# Designing a minibinder for a Streptosporangiales glycoside hydrolase

The target is a glycoside hydrolase from Streptosporangiales.

Target sequence: MEARSQPRMSTHRLSLGGRPSRRRLRSALAAATLAVSAATAGVTAAVALPAAPAYANPHTYGQDVSGYEADHDWMNSRAQFGFIKATEGTDWVDSSFPRHWRELAKKGIVRGVYHYGHPSNDPIAEANHFLSVVNSQPSKPGDILVLDLETADGESVEQVNKWAKTWLEYVTAKTGTRPMFYSGWNFANKYGHGLGQYPLWVAHYSKAPGDITPPADWKTWAIHQYTDAPIDQNVSSLTPAQLRALGRR

Starting binder: DDDRPLVADIFTFDFVDPAGRRRRATITYTGPDAEDGSTSRRGRHAATRSFRRLLARLRAEHDAR

Here is the predicted structure of the unmutated complex.
């Protein structure tokens, strides 16, 4: 059974100290048993973040996972909504998607499915890949489609923003439903101009659940991802019924 | 952005290879220490992809025997 052979994963963080340098980045490790390449640094522009008071009374608790948590047990979770990874880029399929999707349907909670975007690729190719994989599974009214955009792939602000608009508009046209936009707070603020019409799922881990202000282009947030420990955990300012209303018909 | 100190997230996967042997893969992801969690999330996705590509290579090499 796949469950007995599931990989066990752990993570440990080291502070490298000092300032980043191009030499350090070019010497990144790569080897299956030694290391895989160091990824490009996600340079986040410094943003003036006002400390505005938040009305922190979130209504609804949720969780999100990927193949990193392949054995996550949705049936024993207290989540009122569950979001899972389907695809990344033009050709990656998360092998855990079919099981997690079926379990979420069996549990009967609001479910969402996300695509991890790479702005260096054709956005239409990525959107078609996402829809092809998602449509291989039964849909339900209220299913939420998500663009997860949190890497620039070395593209400019204008290029990433156009990429996001193209992907989001295309999926809206193909499904009749606006997708949700997921990103980190800083990334959404830098790259998310003109995306305020899409419901926002935003990560900010140094803030108490619901105690955030939305990034510049959104009047409000729908879901706050407030921690990744022990798994990604979320609160929504919306009820389960209001969340379903954002999804597919 | 360039001023933020770098961190390295070290992802360790303990798995059974196609030959049935216990193995360990280590994947390191570096990035700035962002308070919105962005380096942690990008690292997790990159490490998962890299690990699955490794498994696919090991499977292909095993099946070619």
């Amino acid at each position: 059974m796949e469950a007995r052979s599931q990989p066990r994963m752990s993570t440990h963080r080291l502070s490298l100290g000092g300032r980043p340098s191009r030499r350090r980045l070019r010497s990144a490790l790569a080897a299956a048993t030694l290391a895989v390449s160091a990824a490009t640094a996600g340079v986040t522009a410094a943003v003036a973040l006002p400390a505005a008071p938040a009305y922190a009374n979130p209504h609804t608790y949720g969780q999100d996972v990927s193949g990193y948590e392949a054995d996550h047990d949705w049936m024993n979770s207290r989540a009122q909504f569950g979001f899972i990874k389907a695809t990344e880029g033009t050709d990656w399929v998360d092998s855990s998607f079919p099981r997690h999707w079926r379990e979420l349907a069996k549990k009967g909670i609001v479910r969402g499915v996300y695509h991890y975007g790479h702005p260096s690729n054709d956005p239409i190719a990525e959107a078609n890949h996402f829809l092809s994989v998602v449509n291989s599974q039964p849909s339900k009214p209220g299913d939420i489609l998500v663009l997860d955009l949190e890497t620039a792939d070395g593209e400019s602000v204008e290029q990433v923003n156009k990429w996001a608009k193209t992907w989001l508009e295309y999926v809206t046209a193909k499904t009749g439903t606006r997708p949700m936009f997921y990103s980190g707070w800083n990334f959404a603020n830098k790259y998310g101009h003109g995306l305020g019409q899409y419901p926002l799922w935003v990560a900010h881990y140094s803030k108490a659940p619901g105690d955030i202000t939305p990034p510049a282009d959104w009047k409000t947030w729908a879901i706050h991802q407030y921690t990744d420990a022990p798994i990604d955990q979320n609160v929504s300012s919306l009820t389960p019924a209001q969340l379903r209303a954002l999804g597919r018909r | 952005d360039d001023d933020r100190p770098l961190v390295a997230d070290i992802f360790t996967f303990d798995f059974v290879d196609p030959a049935g042997r216990r193995r360990r893969a280590t994947i390191t992801y570096t990035g700035p220490d962002a308070e919105d969690g962005s380096t942690s999330r990008r690292g997790r996705h990159a490490a998962t992809r890299s690990f699955r590509r490794l498994l696919a290579r090991l499977r292909a090499e095993h099946d070619a025997r």

All structures and outcomes here come from a predictive model, not from measurement, and real binding may differ.

1. The first design is V7→Y + R23→S. V7, on the binder's first strand, rests against target R13, while R23, on its second strand, has no lasting target contact. The design ranks far lower than the start, which remains the current lead. The model cannot place it reliably, and the contacts do not reveal which change is responsible.

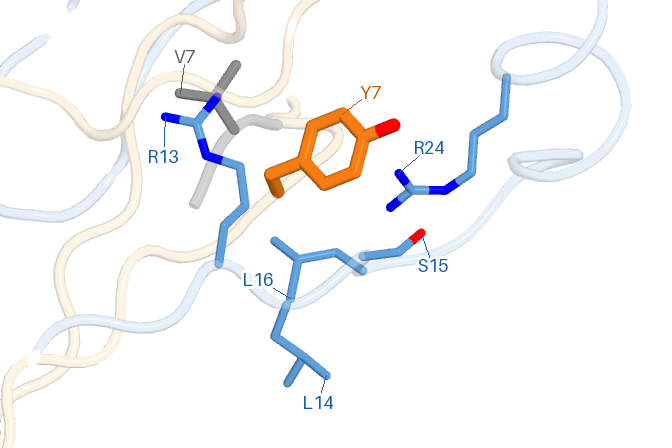
V7→Y near target R13 and L14, with the old side chain gray, the new one orange and target residues blue. In every panel, a dashed line is a polar contact in that particular model; the text follows the consensus of the predictions, so the two can differ.

2. R41→M replaces an arginine in the binder's helix that forms a salt bridge with target E150 and a hydrogen bond with Y182. Predicted affinity falls sharply, and no dependable binding mode emerges. Methionine is long and flexible but uncharged, so this site probably needs arginine's polar tip.

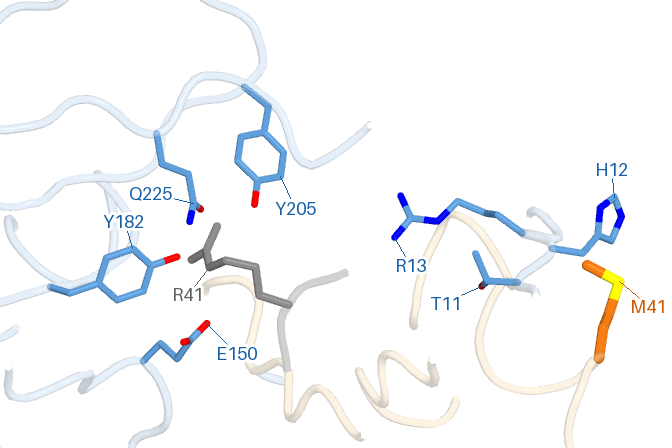
R41→M laid onto the earlier pose, with target E150, Y182 and Y205.

3. S40→R alters the neighboring helix position, where serine hydrogen-bonds to target D228. The design is superior by the score and becomes the current lead. R40 forms a salt bridge with D228, which likely outweighs its closeness to the positively charged target R13. New backbone hydrogen bonds also appear along both binder strands.

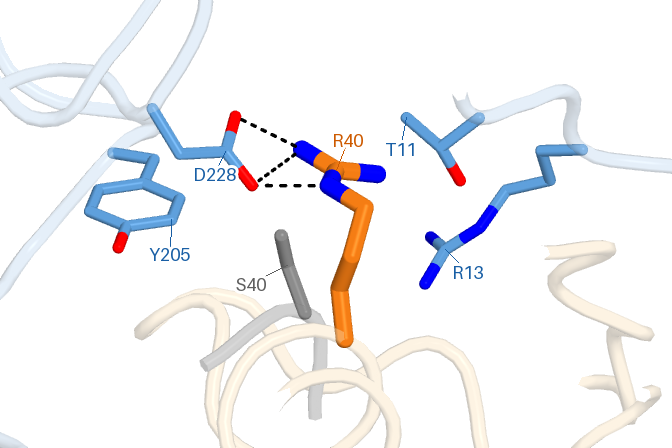
S40→R with target D228 and R13.

4. In I27→M + R41→D, the binder's second-strand I27 lies against target L34, and R41 engages target E150, Y182 and Y205. The pair is predicted to be strongly deleterious, leaving the binder's placement uncertain. Aspartate would face E150 with a like charge, a plausible cause, though I27→M may contribute.

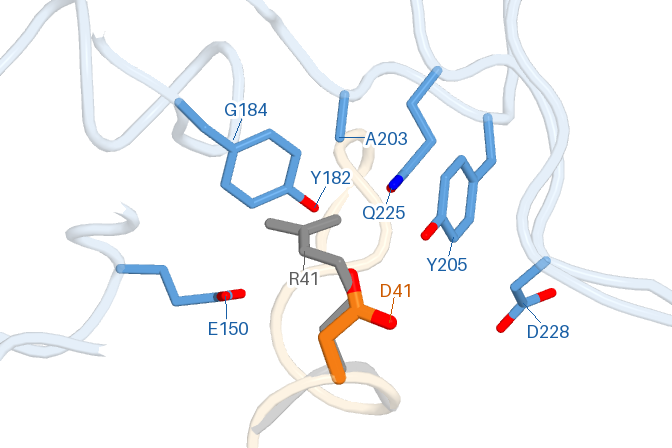
R41→D laid onto the earlier pose, with target E150, Y182 and Y205.

5. R41→F puts an aromatic ring in place of the arginine that bridges to target E150, bonds to Y182 and leans on Y205. This design ranks far below the current lead and has no reliable pose. The nearby tyrosines might seem to invite a ring, but phenylalanine, like methionine, offers E150 neither charge nor a hydrogen bond.

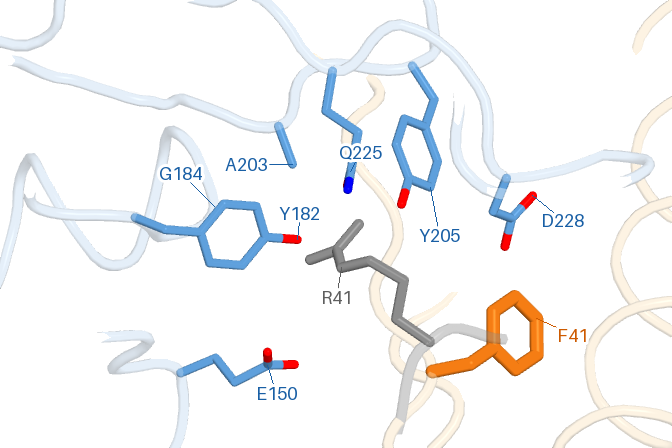
R41→F among target E150, Y182 and Y205.

6. T30→W changes a second-strand binder residue whose backbone hydrogen-bonds to that of target A31. Predicted affinity falls. The tryptophan only grazes target L16 and the bond to A31 is gone, suggesting that the ring disturbs strand pairing while burying little surface.

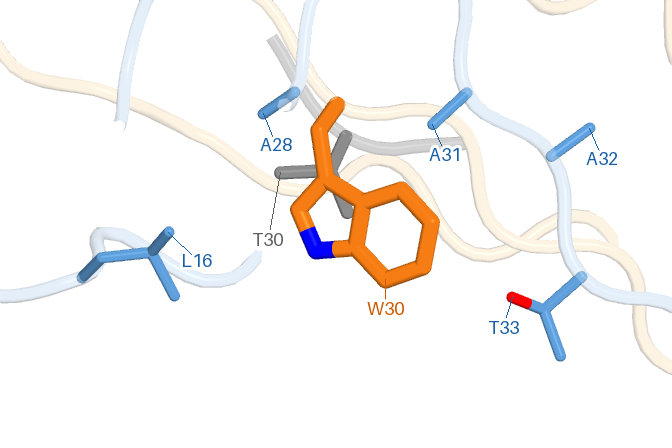
T30→W near target L16 and A31.

7. T48→P replaces a helix threonine of the binder that lightly brushes target G67 and Y68. By the score it is far inferior, and the model finds no convincing complex. Proline lacks a backbone NH and tends to kink helices, so it probably displaces the interface residues on either side.

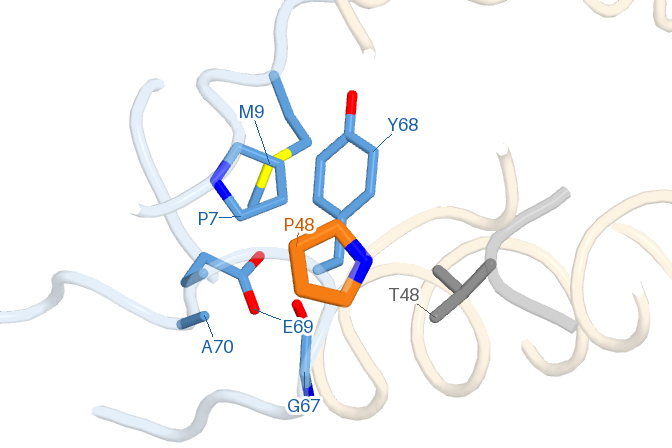
T48→P laid onto the earlier pose, with target G67 and Y68.

8. I10→V + R52→E spans the binder's strand and helix. I10 pairs with the backbone of target H12 and touches L14, while R52 lies against target W92 and bonds to the backbone of G67. The design ranks higher, and both changes enter the current lead. V10 keeps the isoleucine's contacts. E52 stays against W92 and hydrogen-bonds to the side chain and backbone of S95, which may compensate for the like charge of nearby target D94.

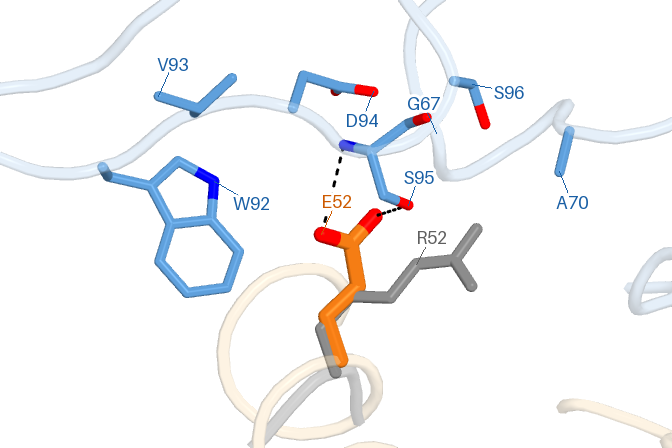
R52→E with target G67, W92, D94 and S95.

9. E52→R restores the binder's arginine while keeping V10, removing the glutamate that contacts target W92 and S95. The reversal is predicted to be deleterious. R52 regains G67 but loses S95, and binder R41 loses its recently gained hydrogen bond to target Y205. This isolates glutamate as beneficial in the model, probably through its bonds to S95.

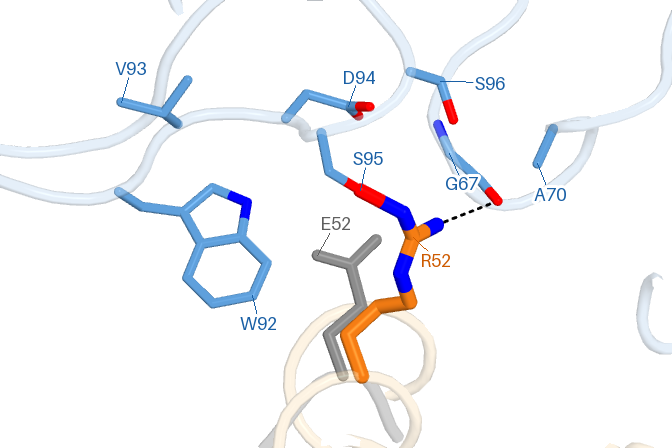
E52→R with target G67, W92, D94 and S95.

10. R44→A + R49→F removes two arginines from the binder's helix. R44 lies against target Y68 and pairs with D232, and R49 lies against W92 and pairs with E88. Predicted affinity drops steeply, and the binding mode is unresolved. Losing two salt bridges is the likely reason, although their shares cannot be separated.

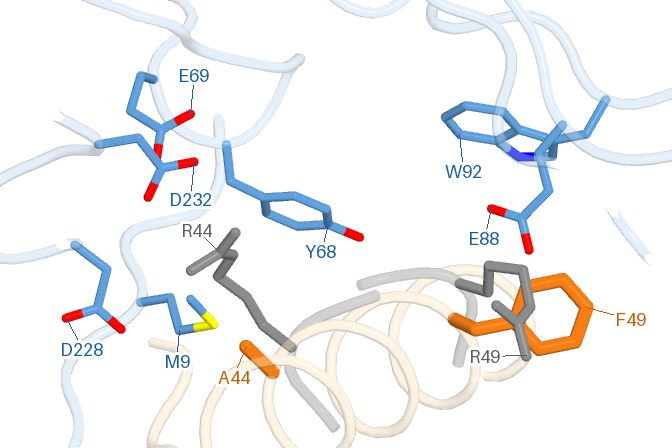
R44→A + R49→F with target Y68, E88, W92 and D232.

11. H45→Y enlarges a binder histidine that hydrogen-bonds to target K85 and nestles against Y114 and Y116. The design ranks much lower, with no trustworthy placement. Tyrosine may be too long for this recess, and it cannot present a hydrogen-bond acceptor where histidine's ring nitrogen sits.

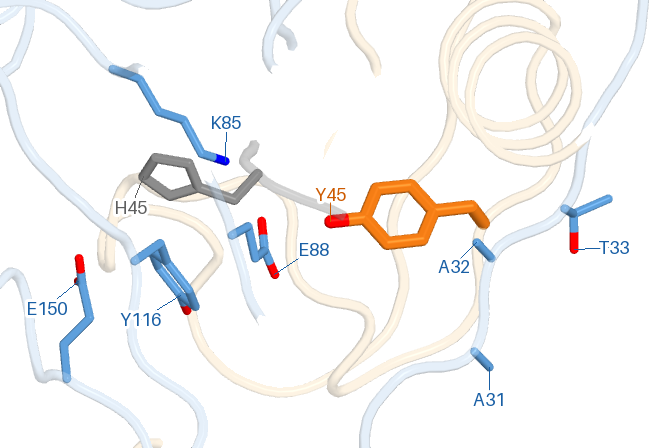
H45→Y laid onto the earlier pose, with target K85 and Y116.

12. R42→Y exchanges a binder helix arginine that rests on target T151. The result is far inferior by the score. The tyrosine makes only glancing contact with target Y116, and binder F11 and R44 both lose touch with target Y68. The rigid ring seems to shift the binder in a way that new backbone bonds elsewhere do not offset.

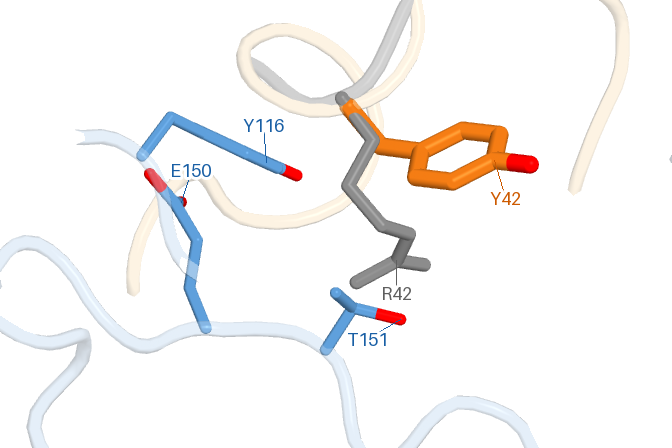
R42→Y with target Y116, E150 and T151.

13. R44→Y + E52→Q changes the binder arginine that meets target Y68 and D232, along with the glutamate that meets W92 and S95. The combination is predicted to be highly deleterious, and its pose is uncertain. Glutamine could still form hydrogen bonds, so the lost D232 salt bridge is the stronger suspect, but neither change is tested alone.

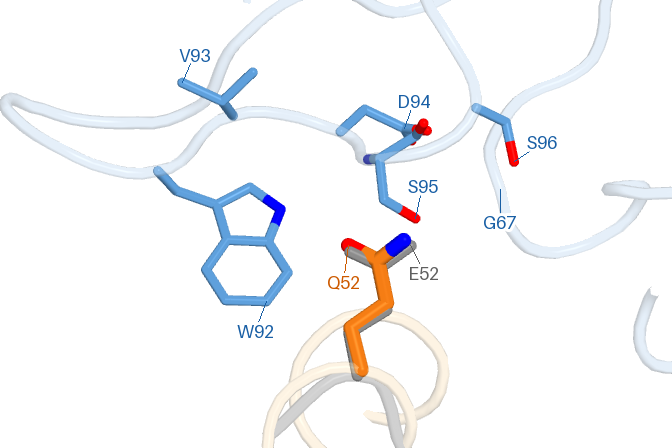
E52→Q laid onto the earlier pose, with target W92, D94 and S95.

14. D9→Y replaces a first-strand binder aspartate that forms a salt bridge with target R13. Predicted affinity rises, and this design becomes the current lead. Y9 lies against R13, where its ring may cover the arginine and allow a cation–π interaction. Exposed salt bridges often contribute little because water competes for both charges, which could explain why the trade pays.

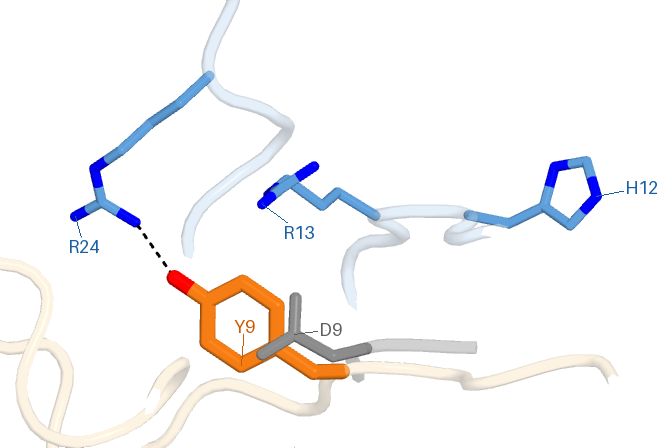
D9→Y with target H12 and R13.

15. In T12→N + R53→P, binder T12 pairs with the backbone of target S10, and binder R53 touches target W92. The design falls far down the ranking and cannot be docked with confidence. Either change could be responsible, since asparagine suits a strand less than threonine does and proline disrupts helices.

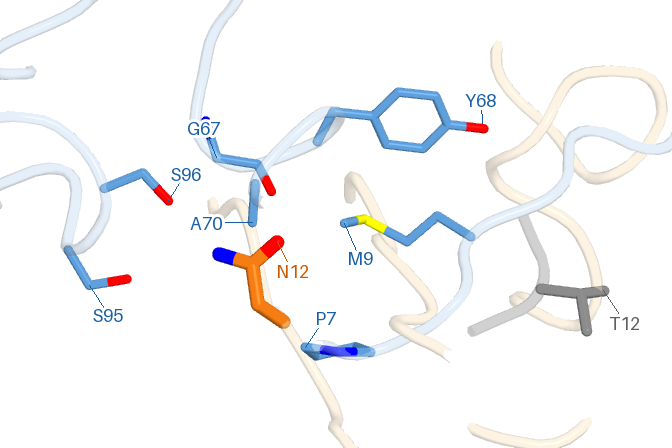
T12→N laid onto the earlier pose, with target P7, M9 and Y68.

16. T48→F + R49→L makes two adjacent helix positions hydrophobic. Binder T48 touches target G67, and R49 contacts W92 and bridges to E88. Predicted affinity falls substantially. F48 reaches G67, Y68 and W92, but L49 hardly meets E88, and binder R42 loses target E150 and T151. The added packing apparently cannot replace the polar contacts, though the ring's bulk may also be at fault.

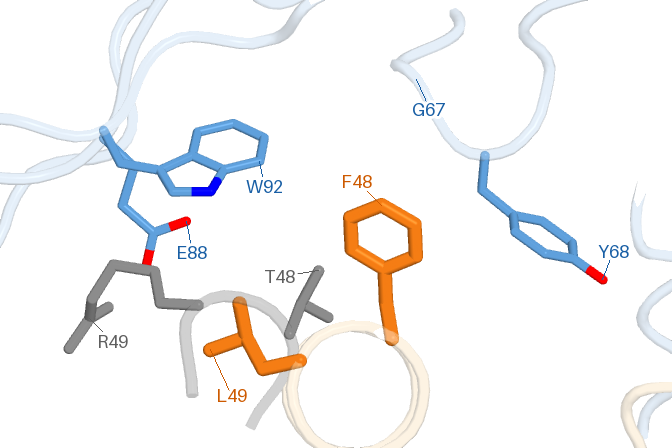
T48→F + R49→L with target G67, Y68, E88 and W92.

17. R40→N + L55→E changes the binder arginine paired with target D228 and a helix leucine with no persistent target contact. The design is much inferior by the score. N40 keeps only a hydrogen bond to D228, E55 skims target P7, and binder E52 loses its bond to the S95 backbone. The result fits the earlier preference for arginine over serine at 40, although L55→E may share the blame.

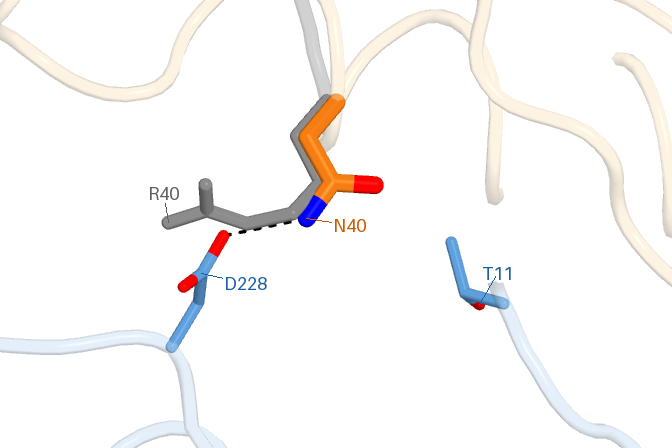
R40→N with target T11 and D228, the old binder laid onto the new pose.

The best design overall is design 14, which carries D9→Y + I10→V + S40→R + R52→E. It ranks far higher than the start, and its interface is predicted with confidence.

Final binder: DDDRPLVAYVFTFDFVDPAGRRRRATITYTGPDAEDGSTRRRGRHAATRSFERLLARLRAEHDAR

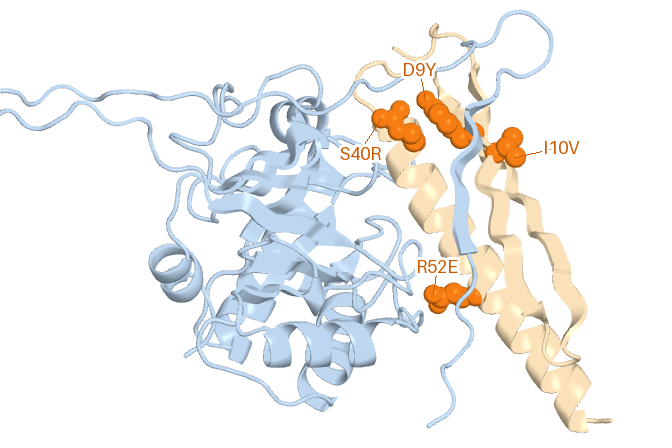
The final complex, with the target pale blue, the binder pale orange and side chains that differ from the start as orange spheres.

The predictions favor a binder whose helix presents arginines to the target's acidic residues: R40 to D228, R41 to E150, R44 to D232 and R49 to E88. Single changes support positions 40 and 41, whereas the evidence for 44 and 49 comes only from paired changes. The helix also does best with arginine at 42 against target T151, a compact histidine at 45 beside target K85, Y114 and Y116, and glutamate at 52 bonding to target S95.

The binder's first strand supplies the other main contact, pairing through the backbones of positions 10, 12 and 14 with target H12, S10 and R8. Here the model prefers tyrosine to aspartate at 9, against target R13, and accepts valine or isoleucine at 10.

The predictions argue against proline in the helix, against trading its arginines for neutral or acidic side chains, and against large aromatic rings at binder positions 30, 41, 42 and 45.